Designing a minibinder against a Methylobacterium response regulator

The target is a response regulator from Methylobacterium, possibly just one domain of the protein. Its site spans a helix near the N terminus, the start of a later helix, and neighbouring strand and loop residues.

Target sequence: MPDSSVLVVDDHPVILRACGMVFEEAHAAVYCASDVEEGYRCFVANRPAVVVADLTYRDGSLSGLALIARIRALAPEARILVFSMHDDPTVVARALAAGATGYLLKDTTTSDLLAAFHRVRAGMLSIDHRLAIARREAMPHRFRQDIRQDTRHHTRSLS

Starting binder, 90 residues: SEEEEFKKRIEKLMYKLEEILEKIEEKKKEGKSYTKEGKRLLKILEKLNDIKEPGDKPPDSDPEYFESTVKSFDSFLKNLFERLLKKAEE

Co-folded model of the target and the binder:
């Protein structure tokens, strides 16, 4: 028996098949679903270690966001990797708020998909470096956080 | 229309990709060589990269059809085949 399992939810048959081949090579048991309702049923039935889900389905809606929220509500421990075209910071933020553990753009390699899978399986946040939210640390200095521990110093020249 | 003909060309090539991946998966499970199927897959990806969108991209509210179906998958599928072919040569 494989040591891990993955559910891939995507309405593009080529992506389902390609991801299946990738994860089988990594020795994961693979479940596939072609829409959000099938994906949810499959999650409930199999409780895979990781869910890899698209956000957009043929009706053009972001119904993957609802899928993520339903899975997170049912299983607080679920590991969910979004695998999507969307690089809009608002969409990325909504996916993370809905309960995604990671977010990877589809313009990528199989090695990057596997790396993201392993990080998400371990419960680690995994955000594609090309996304604006991954670059939060480049924000202007005036947005720096207040540091509560430094209450009595006027300045800190070498902190 | 020109847009509809463009989408049909893309869908035909995507269907062929699905068939080829299915053959590769079948041969891999049977322990058979899939080198020919892999080379055909790369040729189809090359054809997809040679297709030009008509005029400007559609003004739909979500990712454009061409990018959401074809261009964003290209590097992923090429990478997959290269890894599978490398393993088949072991």
């Amino acid at each position: 028996m494989p040591d891990s399992s993955v559910l891939v939810v995507d309405d593009h048959p080529v992506i389902l098949r390609a991801c299946g081949m990738v994860f089988e090579e990594a020795h994961a048991a693979v479940y596939c679903a072609s829409d959000v309702e099938e994906g949810y049923r499959c999650f409930v039935a199999n409780r895979p270690a990781v869910v890899v889900a698209d956000l957009t389905y043929r009706d053009g809606s972001l119904s993957g966001l609802a899928l993520i929220a339903r899975i997170r509500a049912l299983a607080p421990e679920a590991r969910i990797l979004v695998f999507s075209m969307h690089d809009d910071p608002t969409v990325v933020a909504r996916a993370l708020a809905a309960g995604a553990t990671g977010y990877l753009l589809k313009d990528t390699t199989t090695s990057d998909l596997l790396a993201a899978f392993h990080r998400v399986r371990a419960g680690m946040l995994s955000i594609d470096h090309r996304l604006a939210i991954a670059r939060r640390e480049a924000m202007p200095h005036r947005f720096r956080q207040d540091i509560r521990q430094d209450t009595r110093h006027h300045t800190r020249s070498l902190s | 229309s020109e847009e509809e003909e463009f989408k049909k060309r893309i869908e035909k090539l995507m269907y062929k990709l699905e068939e080829i991946l299915e053959k590769i998966e079948e041969k891999k499970k049977e322990g058979k060589s899939y080198t020919k199927e892999g080379k055909r897959l790369l040729k189809i990806l090359e054809k997809l990269n040679d297709i030009k969108e008509p005029g400007d991209k559609p003004p739909d509210s979500d990712p454009e059809y061409f990018e959401s179906t074809v261009k964003s998958f290209d590097s992923f599928l090429k990478n997959l085949f290269e890894r599978l072919l490398k393993k088949a040569e072991e």

The binder met this site with helices 1 and 3. All structures and effects on binding described here were computed, not measured. Each round altered the running best, initially the starting design. Residues belong to the binder unless identified as the target's.

1. The first replacement was E18→A, removing a helix 1 glutamate that lay against the target's P13 and V14. The variant was predicted to bind less strongly than the running best and was dropped. It could not be placed reliably on the target, but alanine was probably too short to cover that nonpolar patch.

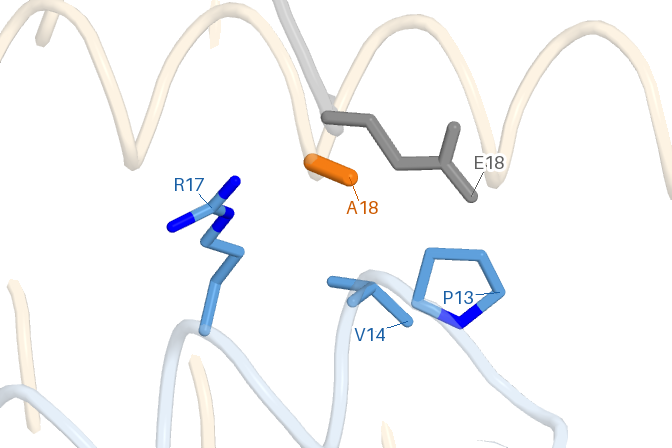
E18→A near the target's P13, V14 and R17, with the old side chain gray, the new one orange and target residues blue. In every panel, a dashed line is a polar contact in that particular model; the description keeps to bonds found in a majority of the models.

2. E22→D shortened a helix 1 side chain that rested on the target's R17. Next to the running best, the variant was predicted to bind worse and was set aside. Its placement was uncertain. Aspartate keeps the charge, so shorter reach or its weaker preference for helices may have mattered.

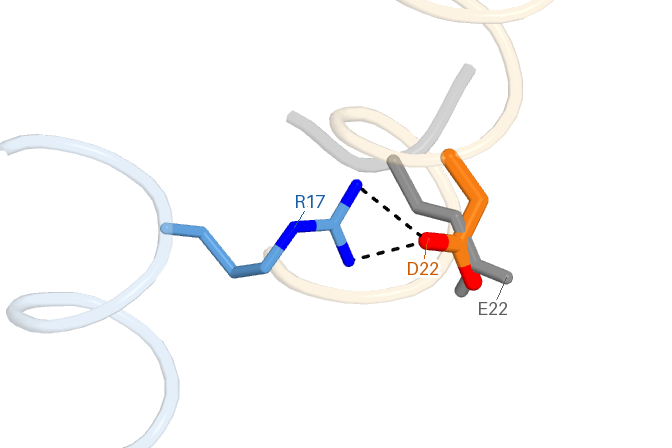
E22→D beside the target's R17.

3. F73→Q, in helix 3, replaced a ring that touched the target's H12, I15 and K106. The binder's predicted hold loosened, and F73 stayed. No dependable arrangement emerged, though a polar amide plausibly made a poor neighbour for the target's I15.

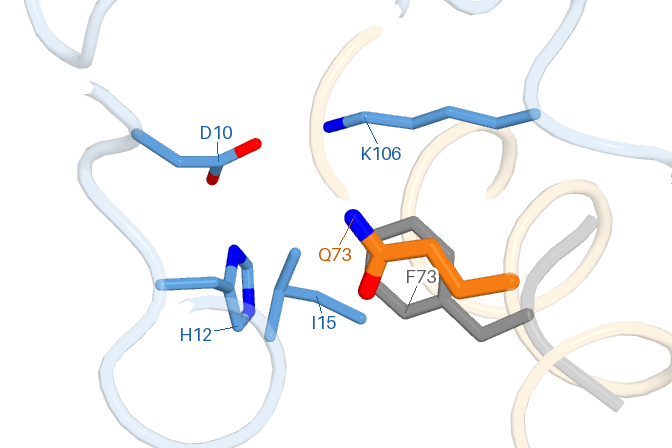
F73→Q with the target's D10, H12, I15 and K106.

4. S68→K lengthened a helix 3 residue that touched the target's M85. The variant was predicted to bind more strongly and became the running best. Lysine kept that contact and added a salt bridge to the target's D87. This pairing of opposite charges apparently outweighed the loss of a hydrogen bond from S75 to the target's T108 backbone.

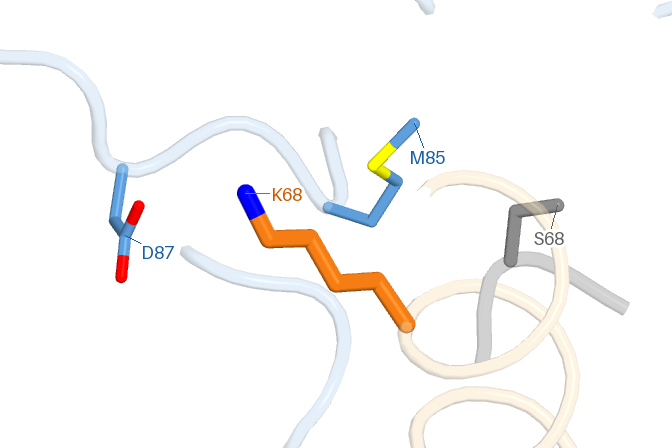
S68→K near the target's M85 and D87.

5. This round combined E4→A, S75→I and N79→D. E4 had no regular contact, S75 hydrogen-bonded to the target's D107, and N79 touched the target's T109 and hydrogen-bonded to its T110. The variant was predicted to bind better, and all three replacements were carried forward.

A4 remained uninvolved, I75 lay against the target's D107 and T108, and D79 preserved the asparagine's contacts. S72 gained a hydrogen bond to the target's D107 backbone, and E11 a salt bridge to its R58. Added nonpolar contact and an acid well suited to capping the target's helix at T110 may have helped, but their effects were not separated.

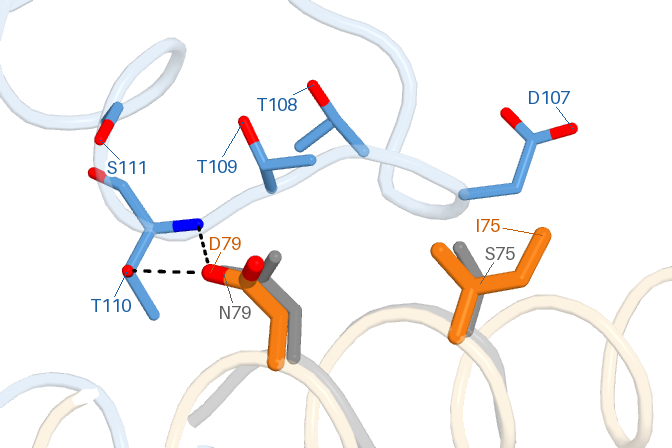
S75→I and N79→D along the target's D107 through S111.

6. E22→D, R83→K and K87→Q came together. E22 now formed a salt bridge with the target's R17. In helix 3, R83 bridged to the target's E25 and hydrogen-bonded to its T110, while K87 touched that same glutamate. The predicted hold loosened sharply, and the set was discarded.

D22 kept its bridge, but K83 bonded only to the target's T110 and S111, and Q87 scarcely reached the target's E25. K28 picked up that glutamate, while the previous round's new E11 and S72 bonds vanished. Any of the replacements could have contributed.

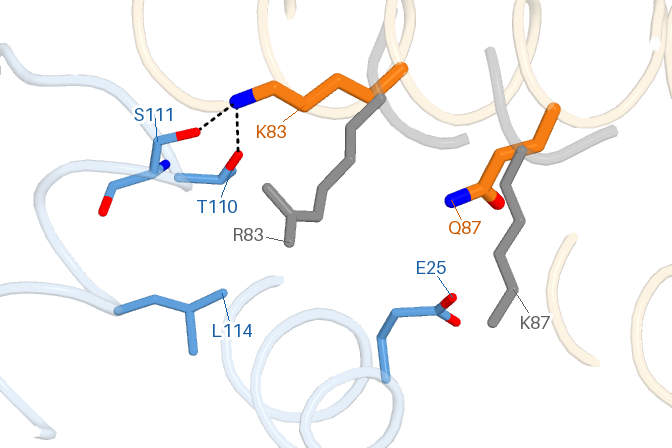
R83→K and K87→Q near the target's E25, T110, S111 and L114.

7. Next came E22→Q, F73→Y and R83→K. E22 paired with the target's R17, F73 touched its H12, V14 and I15, and R83 linked its E25 and T110. The variant was predicted to bind much less strongly and was dropped. Tyrosine kept the ring's contacts, but positions 22 and 83 both lost their salt bridges, a plausible though unisolated cause.

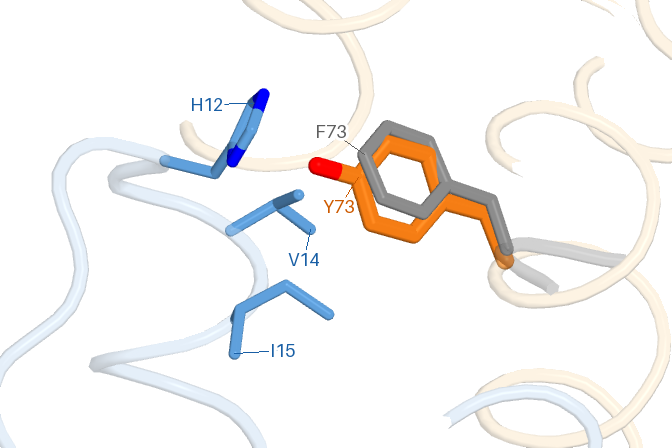
F73→Y beside the target's H12, V14 and I15.

8. The replacements were E18→N, I24→F and K68→Y. E18 covered the target's P13 and V14 and now bridged to its R17, I24 grazed its M21, and K68 paired with its D87. Predicted binding was far worse, so none was kept. F24 settled against the target's M21, but N18 only brushed its neighbours and Y68 found no lasting partner. The added packing apparently could not offset the lost charge pairs.

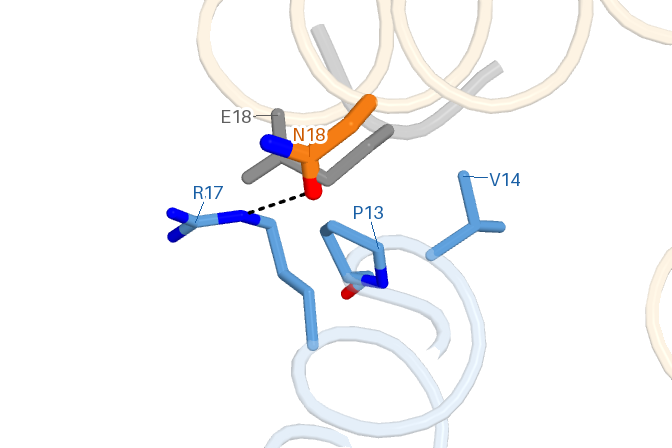
E18→N near the target's P13, V14 and R17.

9. E25→K reversed a charge in helix 1. The binder's E25 bridged to the target's R17 and touched its M21, but also sat near its negatively charged E24. The predicted hold loosened greatly, and glutamate stayed. The variant had no trustworthy placement. Facing the target's R17 with a positive charge probably cost more than relieving the repulsion between acids gained.

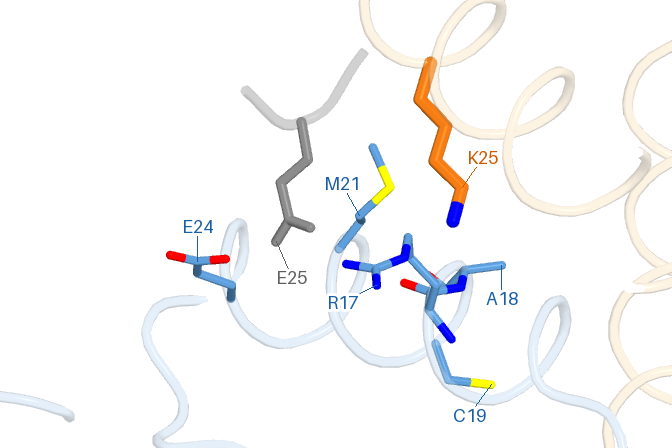
E25→K laid onto the earlier design's pose, with the target's R17, M21 and E24.

10. F73→I exchanged the ring touching the target's H12, V14 and I15 for a smaller, branched side chain. The variant was predicted to bind more strongly and became the running best. Isoleucine retained only the contact with the target's I15, so the contacts alone did not explain the gain. Unlike glutamine it stayed nonpolar, and it may have fitted more comfortably than phenylalanine.

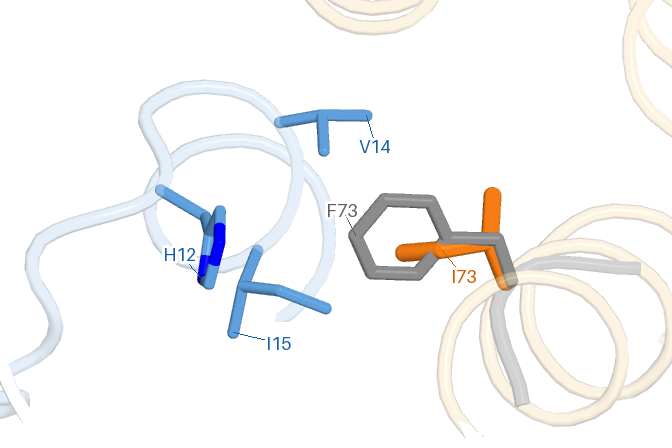
F73→I beside the target's H12, V14 and I15.

11. M14→Q, E18→A and Y65→M were combined. M14 in helix 1 touched the target's H12, E18 engaged its P13, V14 and R17, and Y65 in helix 3 touched its M85. Next to the running best, predicted binding was much worse, and the variant was discarded.

Q14 additionally reached the target's P13 and V14, and M65 its H86. However, A18 lost the salt bridge and most of its packing, and K71 lost a bridge to the target's D107. These losses may have outweighed the broader contact.

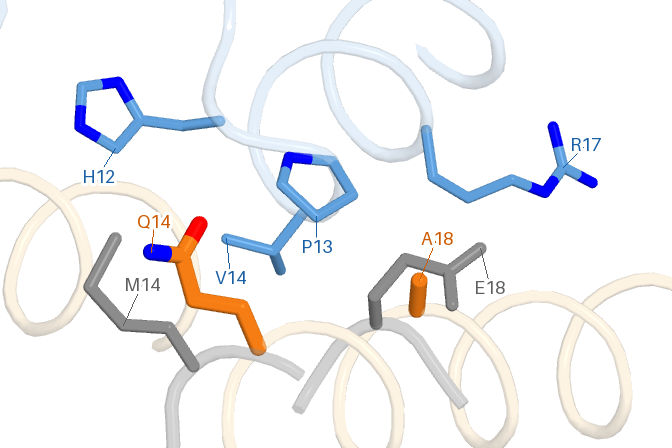
M14→Q and E18→A near the target's H12, P13, V14 and R17.

12. R83→S removed the arginine that bridged to the target's E25 and hydrogen-bonded to its T110 and S111. The predicted hold loosened drastically, so arginine remained. The complex could not be modelled with confidence, but short, neutral serine presumably could not connect those two target helices.

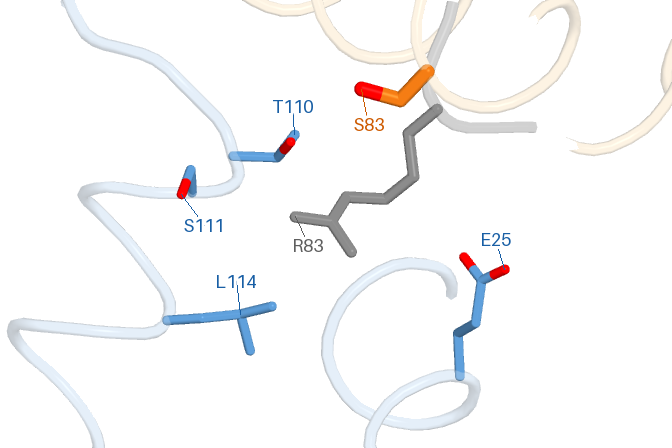
R83→S with the target's E25, T110, S111 and L114.

13. This round made E22→D, K78→T and K87→Q. E22 bridged to the target's R17, K87 bridged to its E25, and K78 had no persistent partner. The variant was predicted to bind less strongly and was dropped. D22 kept its contacts, T78 made none, and Q87 traded the salt bridge for a hydrogen bond. L77 also lost touch with the target's V14. The weaker link at 87 may have contributed, though E22→D had been unfavourable alone in round 2.

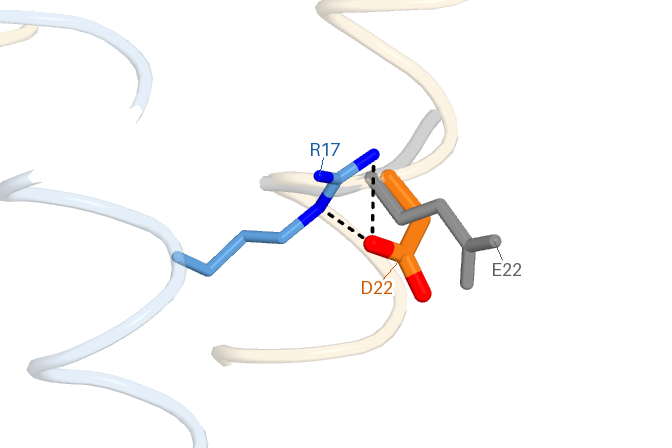
E22→D beside the target's R17.

14. I73→V, L80→M and R83→M all changed helix 3. I73 touched the target's I15, L80 its A18 and T110, and R83 its E25, T110 and S111. Predicted binding was worse, and the running best stood.

V73 fell out of steady contact, and M80 shifted from the target's A18 toward its M21 and V22. M83 lay against the target's V22 and E25 without arginine's polar bonds, while K28 bridged to that glutamate. The new packing seemingly did not repay the combined losses.

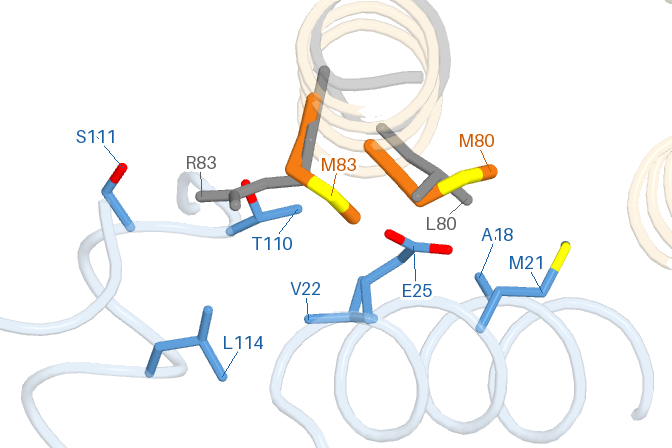
L80→M and R83→M near the target's A18, M21, V22, E25, T110 and S111.

15. E18→A was made alone on the current design, where E18 touched the target's P13 and V14 and bridged to its R17. The predicted hold loosened, and glutamate was retained. Alanine still touched the two nonpolar residues but lost the target's R17, suggesting that charge and reach mattered beyond simply covering the patch.

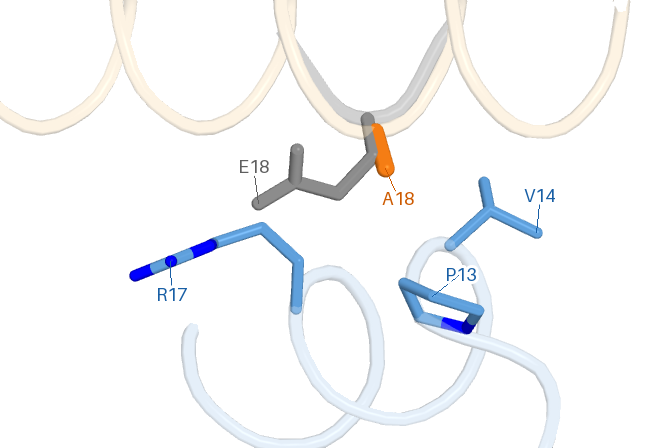
E18→A near the target's P13, V14 and R17.

16. E22→D was joined by Y65→M and T69→S. E22 lay along the target's R17 and paired with it, while Y65 and T69 both touched its M85. The variant was predicted to bind far less strongly and was set aside. D22 kept only the salt bridge, M65 added the target's H86, and S69 merely skimmed its H12 and M85. E18 also let go of the target's R17, leaving several possible causes.

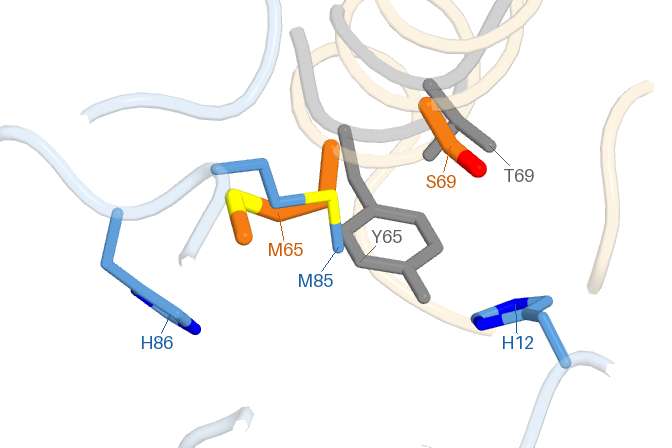
Y65→M and T69→S near the target's H12, M85 and H86.

17. T69→S alone removed a methyl group from a residue resting on the target's M85. Next to the running best, predicted binding was far worse, and threonine stayed. Serine made only glancing contact with the target's H12 and M85, and K71 lost its bridge to the target's D107. The methyl probably helped seat helix 3, and its loss could account for much of round 16's result.

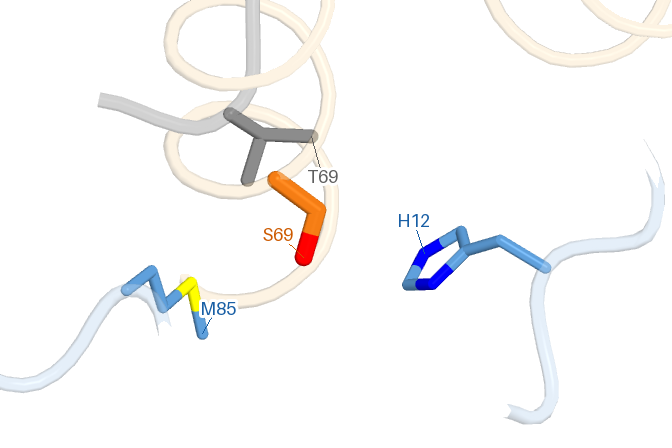
T69→S beside the target's H12 and M85.

The best design overall came from round 10 and carried E4→A, S68→K, F73→I, S75→I and N79→D. It had a confidently modelled interface and was predicted to bind far better than the start.

Final sequence: SEEAEFKKRIEKLMYKLEEILEKIEEKKKEGKSYTKEGKRLLKILEKLNDIKEPGDKPPDSDPEYFEKTVKSIDIFLKDLFERLLKKAEE

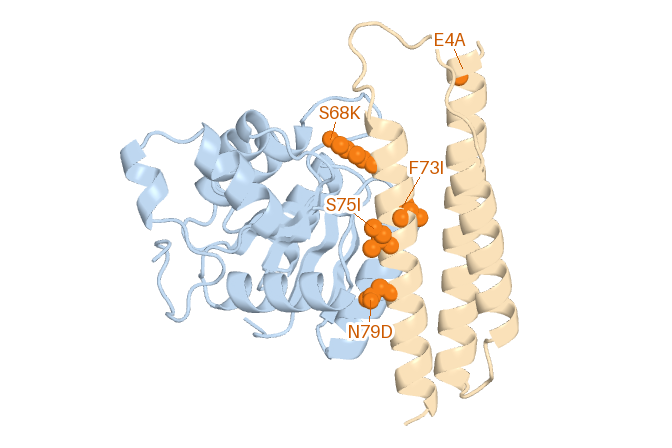
The final complex, with the target pale blue, the binder pale orange and side chains differing from the start as orange spheres.

The predictions favor glutamates at binder positions 18, 22 and 25, surrounding the target's R17. In helix 3 they favor lysine at 68 for the target's D87, threonine at 69 for its M85, isoleucine at 73 for its I15, and arginine at 83 to link its E25 with T110 and S111. I75, D79 and K87 also suited the modelled site, though none was tested alone. L21, F76, L77 and L80 supplied nonpolar packing, with F76 reaching the target's A18, C19, F83 and L113, but their individual importance was not established.

The predictions argue against shortening the acids at 18 and 22, reversing the charge at 25, placing glutamine at 73, or trimming 69 or 83 to serine.